# Mutating a minibinder against a VapC toxin

The surface this minibinder covers is mostly helical, with exposed hydrophobic side chains bordered by charged groups and short loops. It belongs to a bacterial VapC family toxin from a type II toxin-antitoxin system. All structures and binding effects described here come from computation, and none has been measured.

Target sequence: MIGLDTNVLVRYLVQDDPKQSQLASQLMSGFTSADPGYLSLIVLVETIWVLRRSYKLDPRDISRAILKLSSAEEILVESPEMVRRAARESAGGADFADALIVLSGRDSGCEYTATFDQRAAELDGMELLR

Starting binder, 79 residues: SREKRAEIKRALAELQRRHGANGESQASFKVYVVILPPDDFGDDLDGYIRYLDREIAEAKDPDVKQGVREAREIAERIA

This is the structural model for those sequences.
């Protein structure tokens, strides 16, 4: 089983580097349900940030790509149900990393997640700290 | 069938590569996002084609519309 780093996933999704994107696509085509590629939470958070900030892509399209990747038989994502929930929240306007923080905290028994960020505090499960 | 679905996936991966080489990153990404089979289609290739027809009709960007149309034609030929 081979893990994907952020830059490999970005080249695959965006296809903006003729050599590296071809190599990324070749790697992806070799994955099967018996021997899948692996995507960690850290890679997913970083990838979404890069796609949003560096490529200015629409959050709804990004969320749709993450949902489809997380459901592919040839791809194994870390905490797949949590990833899918965070992606759906992000499609609705929430920050993907913030959604993961809340969901991960709830899974560990947190009452809520404290934050200084007023936008993040709008997410159910986060509370603004004074 | 699984075999036809796998054949379609391979053909669409090649189409994605050609679009990346010839188009803008944003249009290529949108085509890629659209042509990935939705989670629920499984072996329903006719449903997938109907889905692509809807996406073609709704697309506002001509490059996206054309890219999805190419994918739709590939899927129909293999199905």
């Amino acid at each position: 089983m081979i893990g994907l780093d952020t830059n490999v996933l970005v080249r695959y999704l965006v296809q903006d580097d003729p050599k590296q994107s071809q190599l990324a696509s070749q790697l992806m085509s070799g994955f099967t349900s018996a021997d899948p590629g692996y995507l960690s939470l850290i890679v997913l958070v970083e990838t979404i940030w890069v796609l949003r900030r560096s490529y200015k892509l629409d959050p709804r399209d990004i969320s749709r790509a993450i949902l489809k990747l997380s459901s592919a038989e040839e791809i194994l994502v870390e905490s797949p149900e949590m990833v899918r929930r965070a992606a759906r929240e992000s499609a609705g306007g929430a920050d993907f990393a913030d959604a993961l923080i809340v969901l991960s905290g709830r899974d560990s028994g947190c009452e809520y997640t404290a934050t200084f960020d007023q936008r993040a505090a709008e997410l159910d499960g986060m509370e603004l700290l004074r | 069938s699984r075999e036809k679905r796998a054949e379609i996936k391979r053909a669409l991966a090649e189409l994605q590569r050609r679009h990346g080489a010839n188009g803008e990153s944003q249009a290529s990404f949108k085509v890629y996002v659209v042509i990935l089979p939705p989670d629920d289609f499984g072996d329903d290739l006719d449903g997938y084609i109907r889905y692509l027809d809807r996406e073609i009709a709704e697309a506002k960007d001509p490059d996206v519309k054309q890219g999805v149309r190419e994918a739709r034609e590939i899927a129909e030929r293999i199905a």

At the start, binder helix 2 lies across the target, with F29 against target L57, D61 and I62, and Y32 against target Y12 and L13. Helix 1 reaches target Q15, and helix 3 reaches target R64. Each trial mutates the parent, meaning the best design so far, and is compared with it.

## 1. D61N

In summary, D61N is a predicted improvement. Binder position 61, not to be confused with target D61, lies in a loop and makes no lasting target contact as either residue.

Elsewhere, binder R17 and S25 gain contacts with target S25 and V14, while hydrogen bonds to target Y12 and K68 disappear. Removing a negative charge may help indirectly, but the contacts offer no clear explanation. D61N is carried forward.

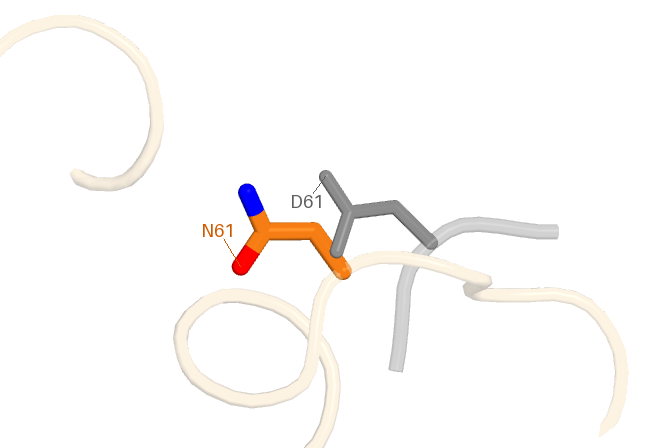
Binder D61N, with the old side chain gray and the new one orange; target residues are blue in close-ups, but none is near enough to appear here. These views use one predicted model apiece and draw its polar contacts as dashes; only those that persist from model to model count as bonds in the text.

## 2. V33R

For V33R, the predicted binding call is much weaker than the parent. V33, on helix 2, rests against target D61 and R64. With arginine there, the complex cannot be placed reliably, so no new contacts can be read.

A long cation could in principle pair with target D61, but it may crowd the site or repel target R64. Valine stays.

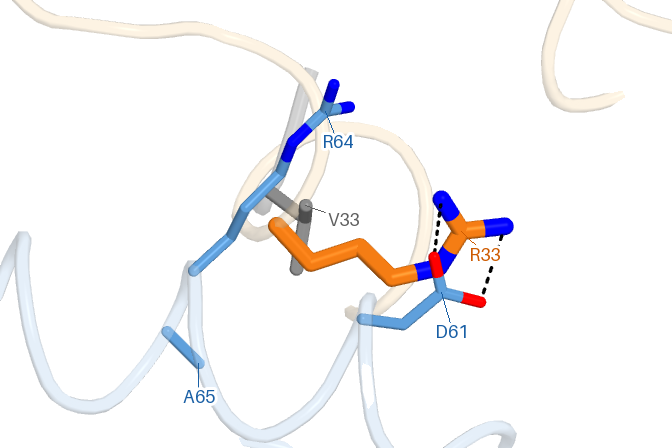
Binder V33R beside target D61, R64 and A65.

## 3. F29W/Y32W

Against this target, the F29W/Y32W variant is predicted to be a worse binder than the parent. On helix 2, F29 nestles among target L13, L51, L57, D61, I62 and A65, and W29 keeps all of these except L51. Y32 contacts target Y12, L13, A65 and K68. W32 gives up A65 and K68 but adds a hydrogen bond to the L13 backbone.

The binder also shifts, and its Q26 loses a hydrogen bond to the backbone of target Y55. The larger rings may fit this hydrophobic patch less well, although neither can be blamed individually. Both mutations are dropped.

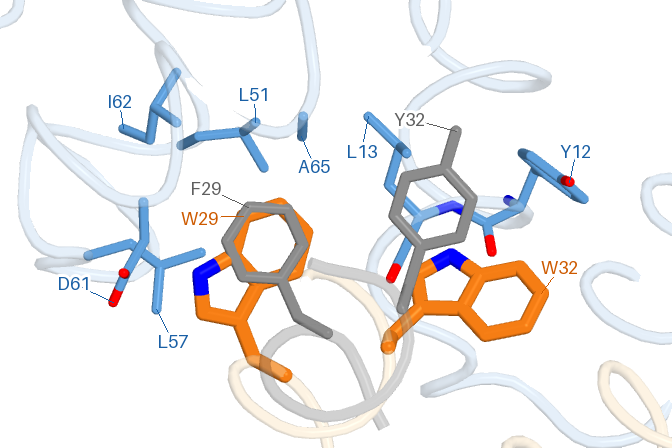
Binder F29W/Y32W with target Y12, L13, L51, L57, D61, I62 and A65.

## 4. A21Y/Q26M

The predicted effect of A21Y/Q26M on binding is strongly unfavorable. In the parent, A21 on helix 1 grazes target Q15, while Q26 on helix 2 lies against target L57 and hydrogen-bonds to the Y55 backbone. The variant has no dependable modelled position on the target.

Tyrosine may be too large for position 21, and a methionine side chain cannot replace glutamine's hydrogen bond. Either could be responsible, and neither is kept.

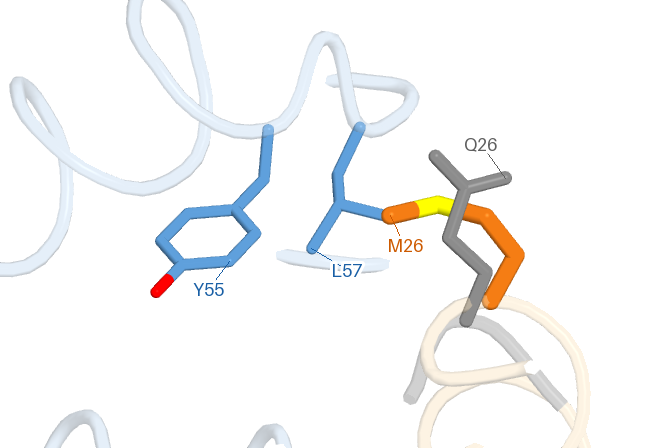
Binder Q26M beside target Y55 and L57.

## 5. Q16F

Q16F leaves predicted binding about unchanged. Q16, on helix 1, only brushes target Y12 and Q15, whereas phenylalanine packs against both and against L13.

Binder Y51 gains a hydrogen bond to target R64, but binder S25 loses target V14 and Y32 loses target K68. These changes may cancel, so filling space at one position need not improve the whole interface. The parent keeps Q16.

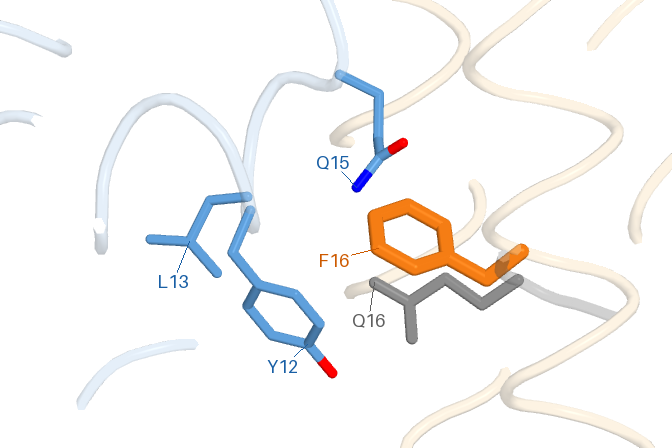
Binder Q16F near target Y12, L13 and Q15.

## 6. P37V

With P37V, binding would probably be greatly improved. P37, on helix 2, has no persistent target contact, and valine touches target R64 only lightly.

More happens on helix 1, where Q16 gains a hydrogen bond to the backbone of target L13, R17 moves from target S25 to Q15, and A21 forms a backbone-to-backbone hydrogen bond with Q15. Proline lacks the backbone NH that helices use for hydrogen bonding, so replacing it may regularize helix 2 and reseat the binder. P37V joins the parent.

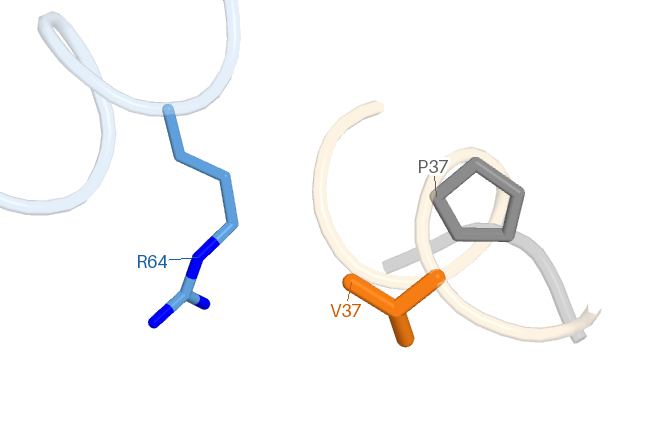
Binder P37V near target R64, with the old binder overlaid on the new pose.

## 7. Y51W

In summary, Y51W is predicted to be a neutral change. Y51, on helix 3, hydrogen-bonds to target R64. Tryptophan lacks the hydroxyl and only skims that arginine.

Binder E55 forms a salt bridge with target R64, which may make up for the loss. The parent retains Y51.

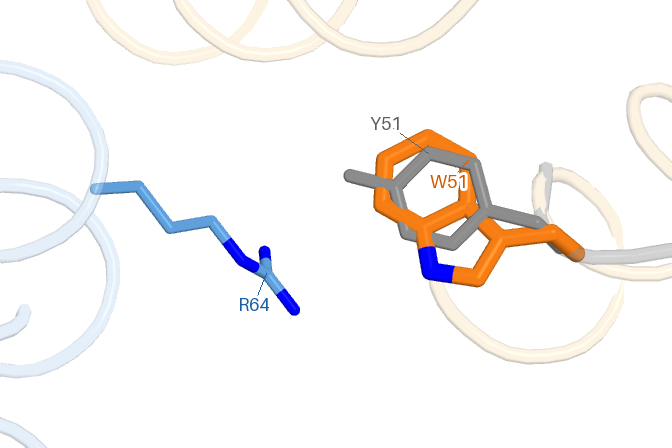
Binder Y51W beside target R64.

## 8. P38V

For P38V, the predicted binding call is stronger than the parent. Neither residue at this helix 2 position holds a contact with the target, and no contacts change elsewhere.

The interface therefore does not explain the gain. As at position 37, removing a proline may help the helix hold its binding shape. P38V is carried forward.

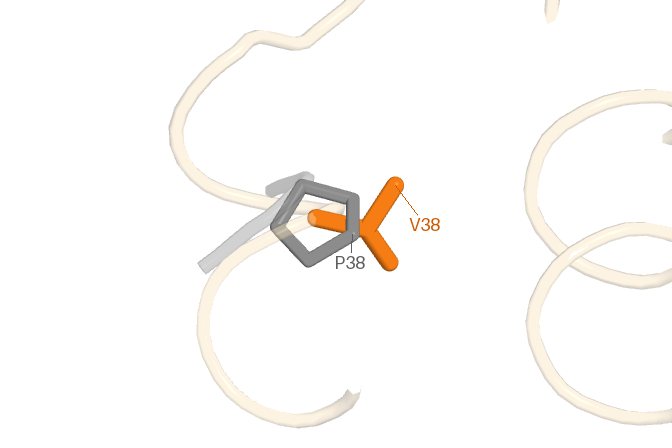
Binder P38V, with no target residue close enough to be drawn.

## 9. D40N

The D40N variant is expected to bind the target less well than the parent does. D40, on helix 2, forms a salt bridge with target K68, while asparagine makes no stable contact.

The side chains are nearly the same size, so the lost charge is the likely cause. The same substitution is predicted to help at binder position 61, where it has no salt bridge to break. D40 stays.

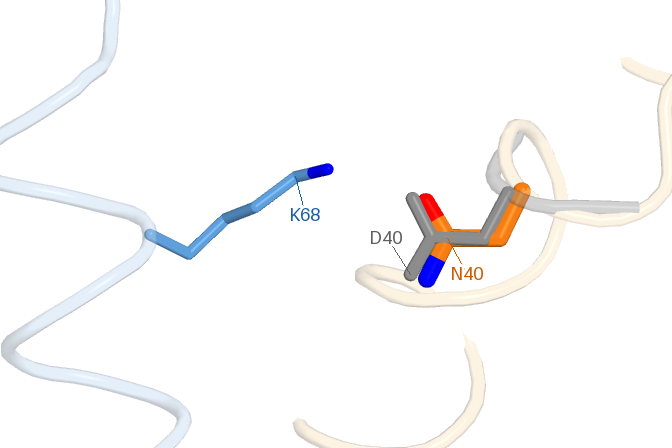
Binder D40N beside target K68.

## 10. R17P/G20L

The computed effect of R17P/G20L on binding is unfavorable. Both positions are on helix 1. R17 lies against target Q15, a contact that proline loses. G20 sits lightly against target V14, Q15 and D16, and leucine packs against Q15.

Binder Q16 loses both its hydrogen bond to target L13 and its contact with Q15. A new salt bridge from binder E58 to target R60 does not appear to compensate. Proline may distort the helix, or leucine may push it away, and this trial cannot separate the two. Neither is kept.

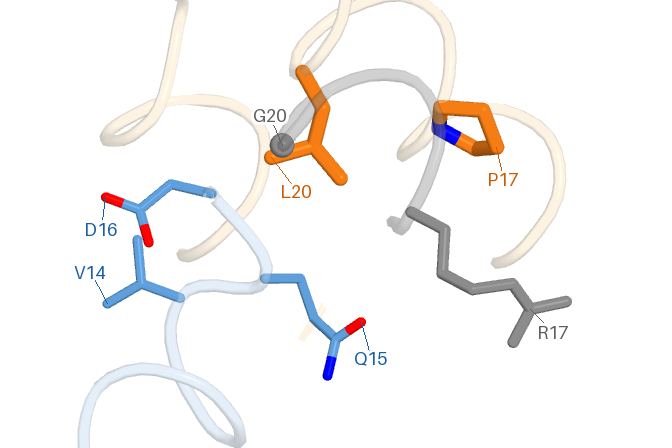
Binder R17P/G20L near target V14, Q15 and D16.

## 11. K30F

K30F greatly weakens predicted binding. K30, on helix 2, both packs against target D61 and forms a salt bridge with it. Phenylalanine preserves only the packing, and binder V33 and V37 lose their contacts with target D61 and R64, respectively.

A nonpolar ring beside a carboxylate leaves that charge without its partner, which probably accounts for much of the drop. Lysine stays.

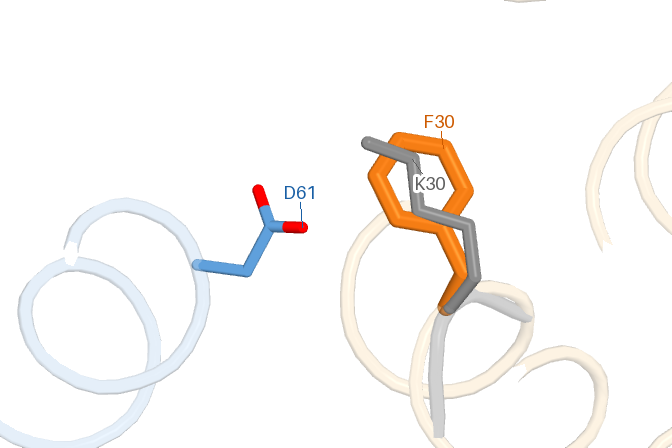
Binder K30F beside target D61.

## 12. G20A/N61D

With G20A/N61D, binding would probably be severely compromised. Alanine on helix 1 presses against target Q15, replacing glycine's light contact with target V14, Q15 and D16. Binder Q16 and R17 both lose Q15, and Q16 loses its hydrogen bond to target L13.

N61D restores the original loop aspartate, still out of contact with the target. Because it reverses an earlier predicted gain, alanine cannot be assigned the whole loss. The parent is unchanged.

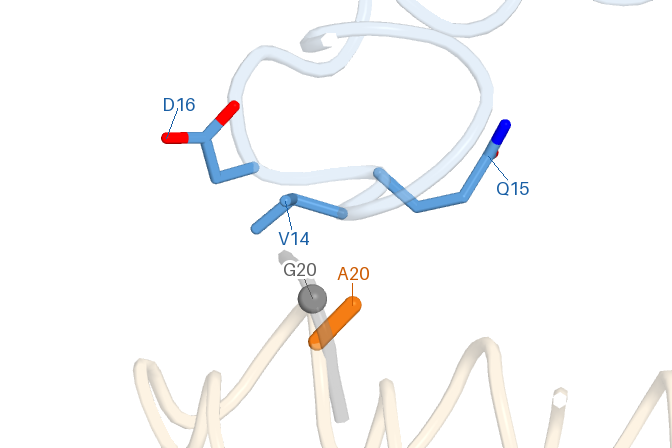
Binder G20A near target V14, Q15 and D16.

## 13. S28A

In summary, S28A is a neutral change in predicted binding. S28, on helix 2, hydrogen-bonds to the backbone of target V14. Alanine cannot make that side-chain bond and just grazes target L13 and V14.

The bond may be worth little, or alanine's preference for helices may offset its loss. The parent keeps S28.

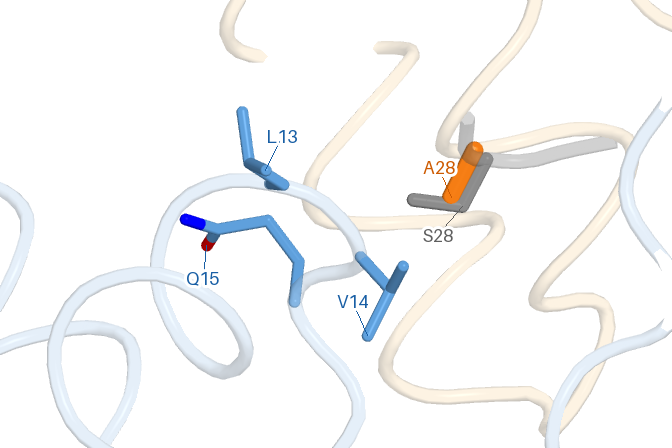
Binder S28A near target L13, V14 and Q15.

## 14. H19Y/L36I

For H19Y/L36I, the predicted binding call is stronger than the parent. Position 19, on helix 1, has no regular target contact before or after. On helix 2, L36 contacts target A65 and K68, whereas isoleucine contacts R64 and K68, whose long side chains offer nonpolar surface.

Binder Y32 picks up target A65, while F29 loses target L51 and D40 loses its salt bridge with target K68. That bridge is thus dispensable in this variant. Repacking around isoleucine may explain the gain, but tyrosine could contribute indirectly. Both mutations are carried forward.

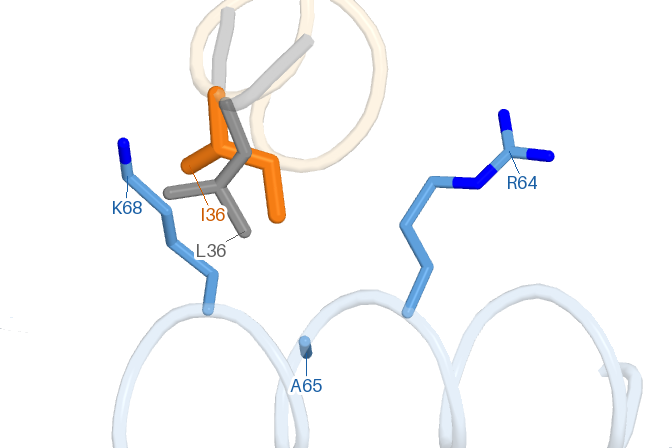
Binder L36I with target R64, A65 and K68.

## 15. G20T

The G20T variant is predicted to bind the target far less well than the parent does. Where glycine lightly meets target V14, Q15 and D16, threonine packs against Q15. Again, binder Q16 and R17 lose Q15, and Q16 loses its hydrogen bond to target L13. New salt bridges from binder E55 and E58 to target R60 do not rescue it.

This trial isolates position 20. Variants carrying leucine, alanine and threonine all disrupt the same contacts, suggesting that helix 1 needs glycine's small size or backbone flexibility to approach the target loop. G20 stays.

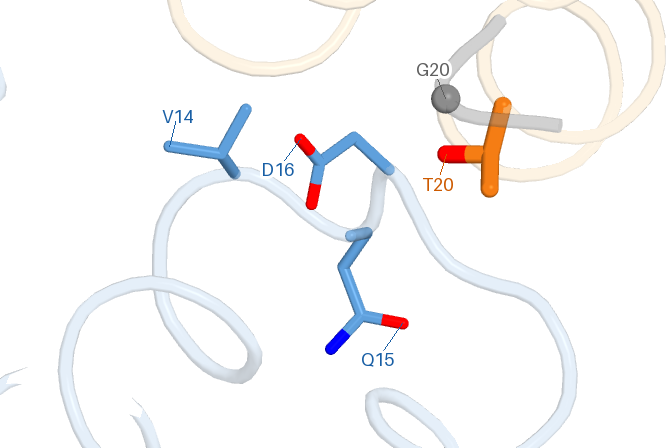
Binder G20T near target V14, Q15 and D16.

## 16. Y51D

The predicted effect of Y51D on binding is essentially nil. Tyrosine's hydrogen bond to target R64 disappears, and aspartate forms no lasting contact despite its complementary charge. Binder I36 and V37 also lose R64, and binder R54 comes close to that like charge.

As with Y51W, binder E55 forms a salt bridge with target R64, suggesting that helix 3 has alternative ways to engage it. Y51 is retained.

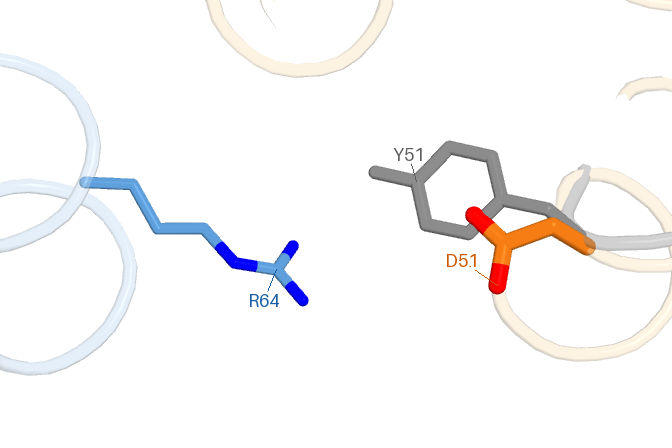
Binder Y51D near target R64.

## What this target wants from a binder

The best design comes from trial 14 and carries H19Y/L36I/P37V/P38V/D61N. It is predicted to bind far better than the starting design, with a confidently modelled interface.

Final binder: SREKRAEIKRALAELQRRYGANGESQASFKVYVVIIVVDDFGDDLDGYIRYLDREIAEAKNPDVKQGVREAREIAERIA

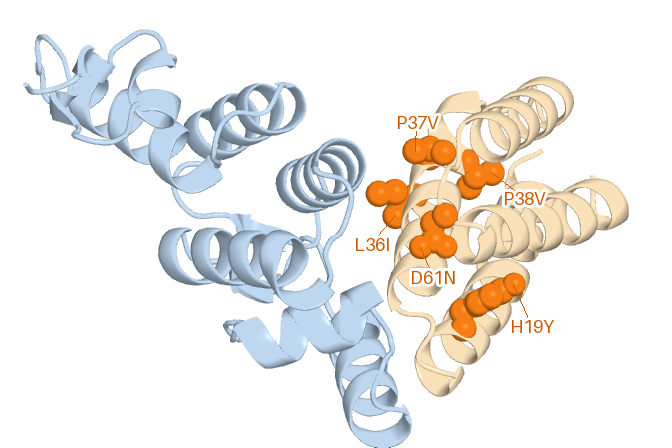
The final complex, with the target pale blue, the binder pale orange and side chains that differ from the start shown as orange spheres.

The predictions favor an interface centered on helix 2. Binder F29 covers the patch around target L13, L57, I62 and A65, with Y32 beside it against target Y12, L13 and A65. Enlarging both to tryptophan is disfavored. Position 30 calls for a positive side chain to pair with target D61, while position 33 suits compact valine rather than arginine.

Farther along, the predictions favor valine over proline at binder positions 37 and 38. I36 lies against target R64 and K68, though its benefit is seen only together with Y19. Aspartate is preferred to asparagine at binder position 40, at least while it can reach target K68, and the preference is reversed at binder position 61.

On helix 1, the predictions favor glycine at position 20, which appears to let Q16 and R17 reach target L13 and Q15. R17, A21 and Q26 are safest left alone, although each is changed only as part of a pair. Binder positions 16, 28 and 51 tolerate the replacements tried. Above all, avoid adding a side chain at position 20, placing arginine at 33, or trading the charge at 30 for a nonpolar ring.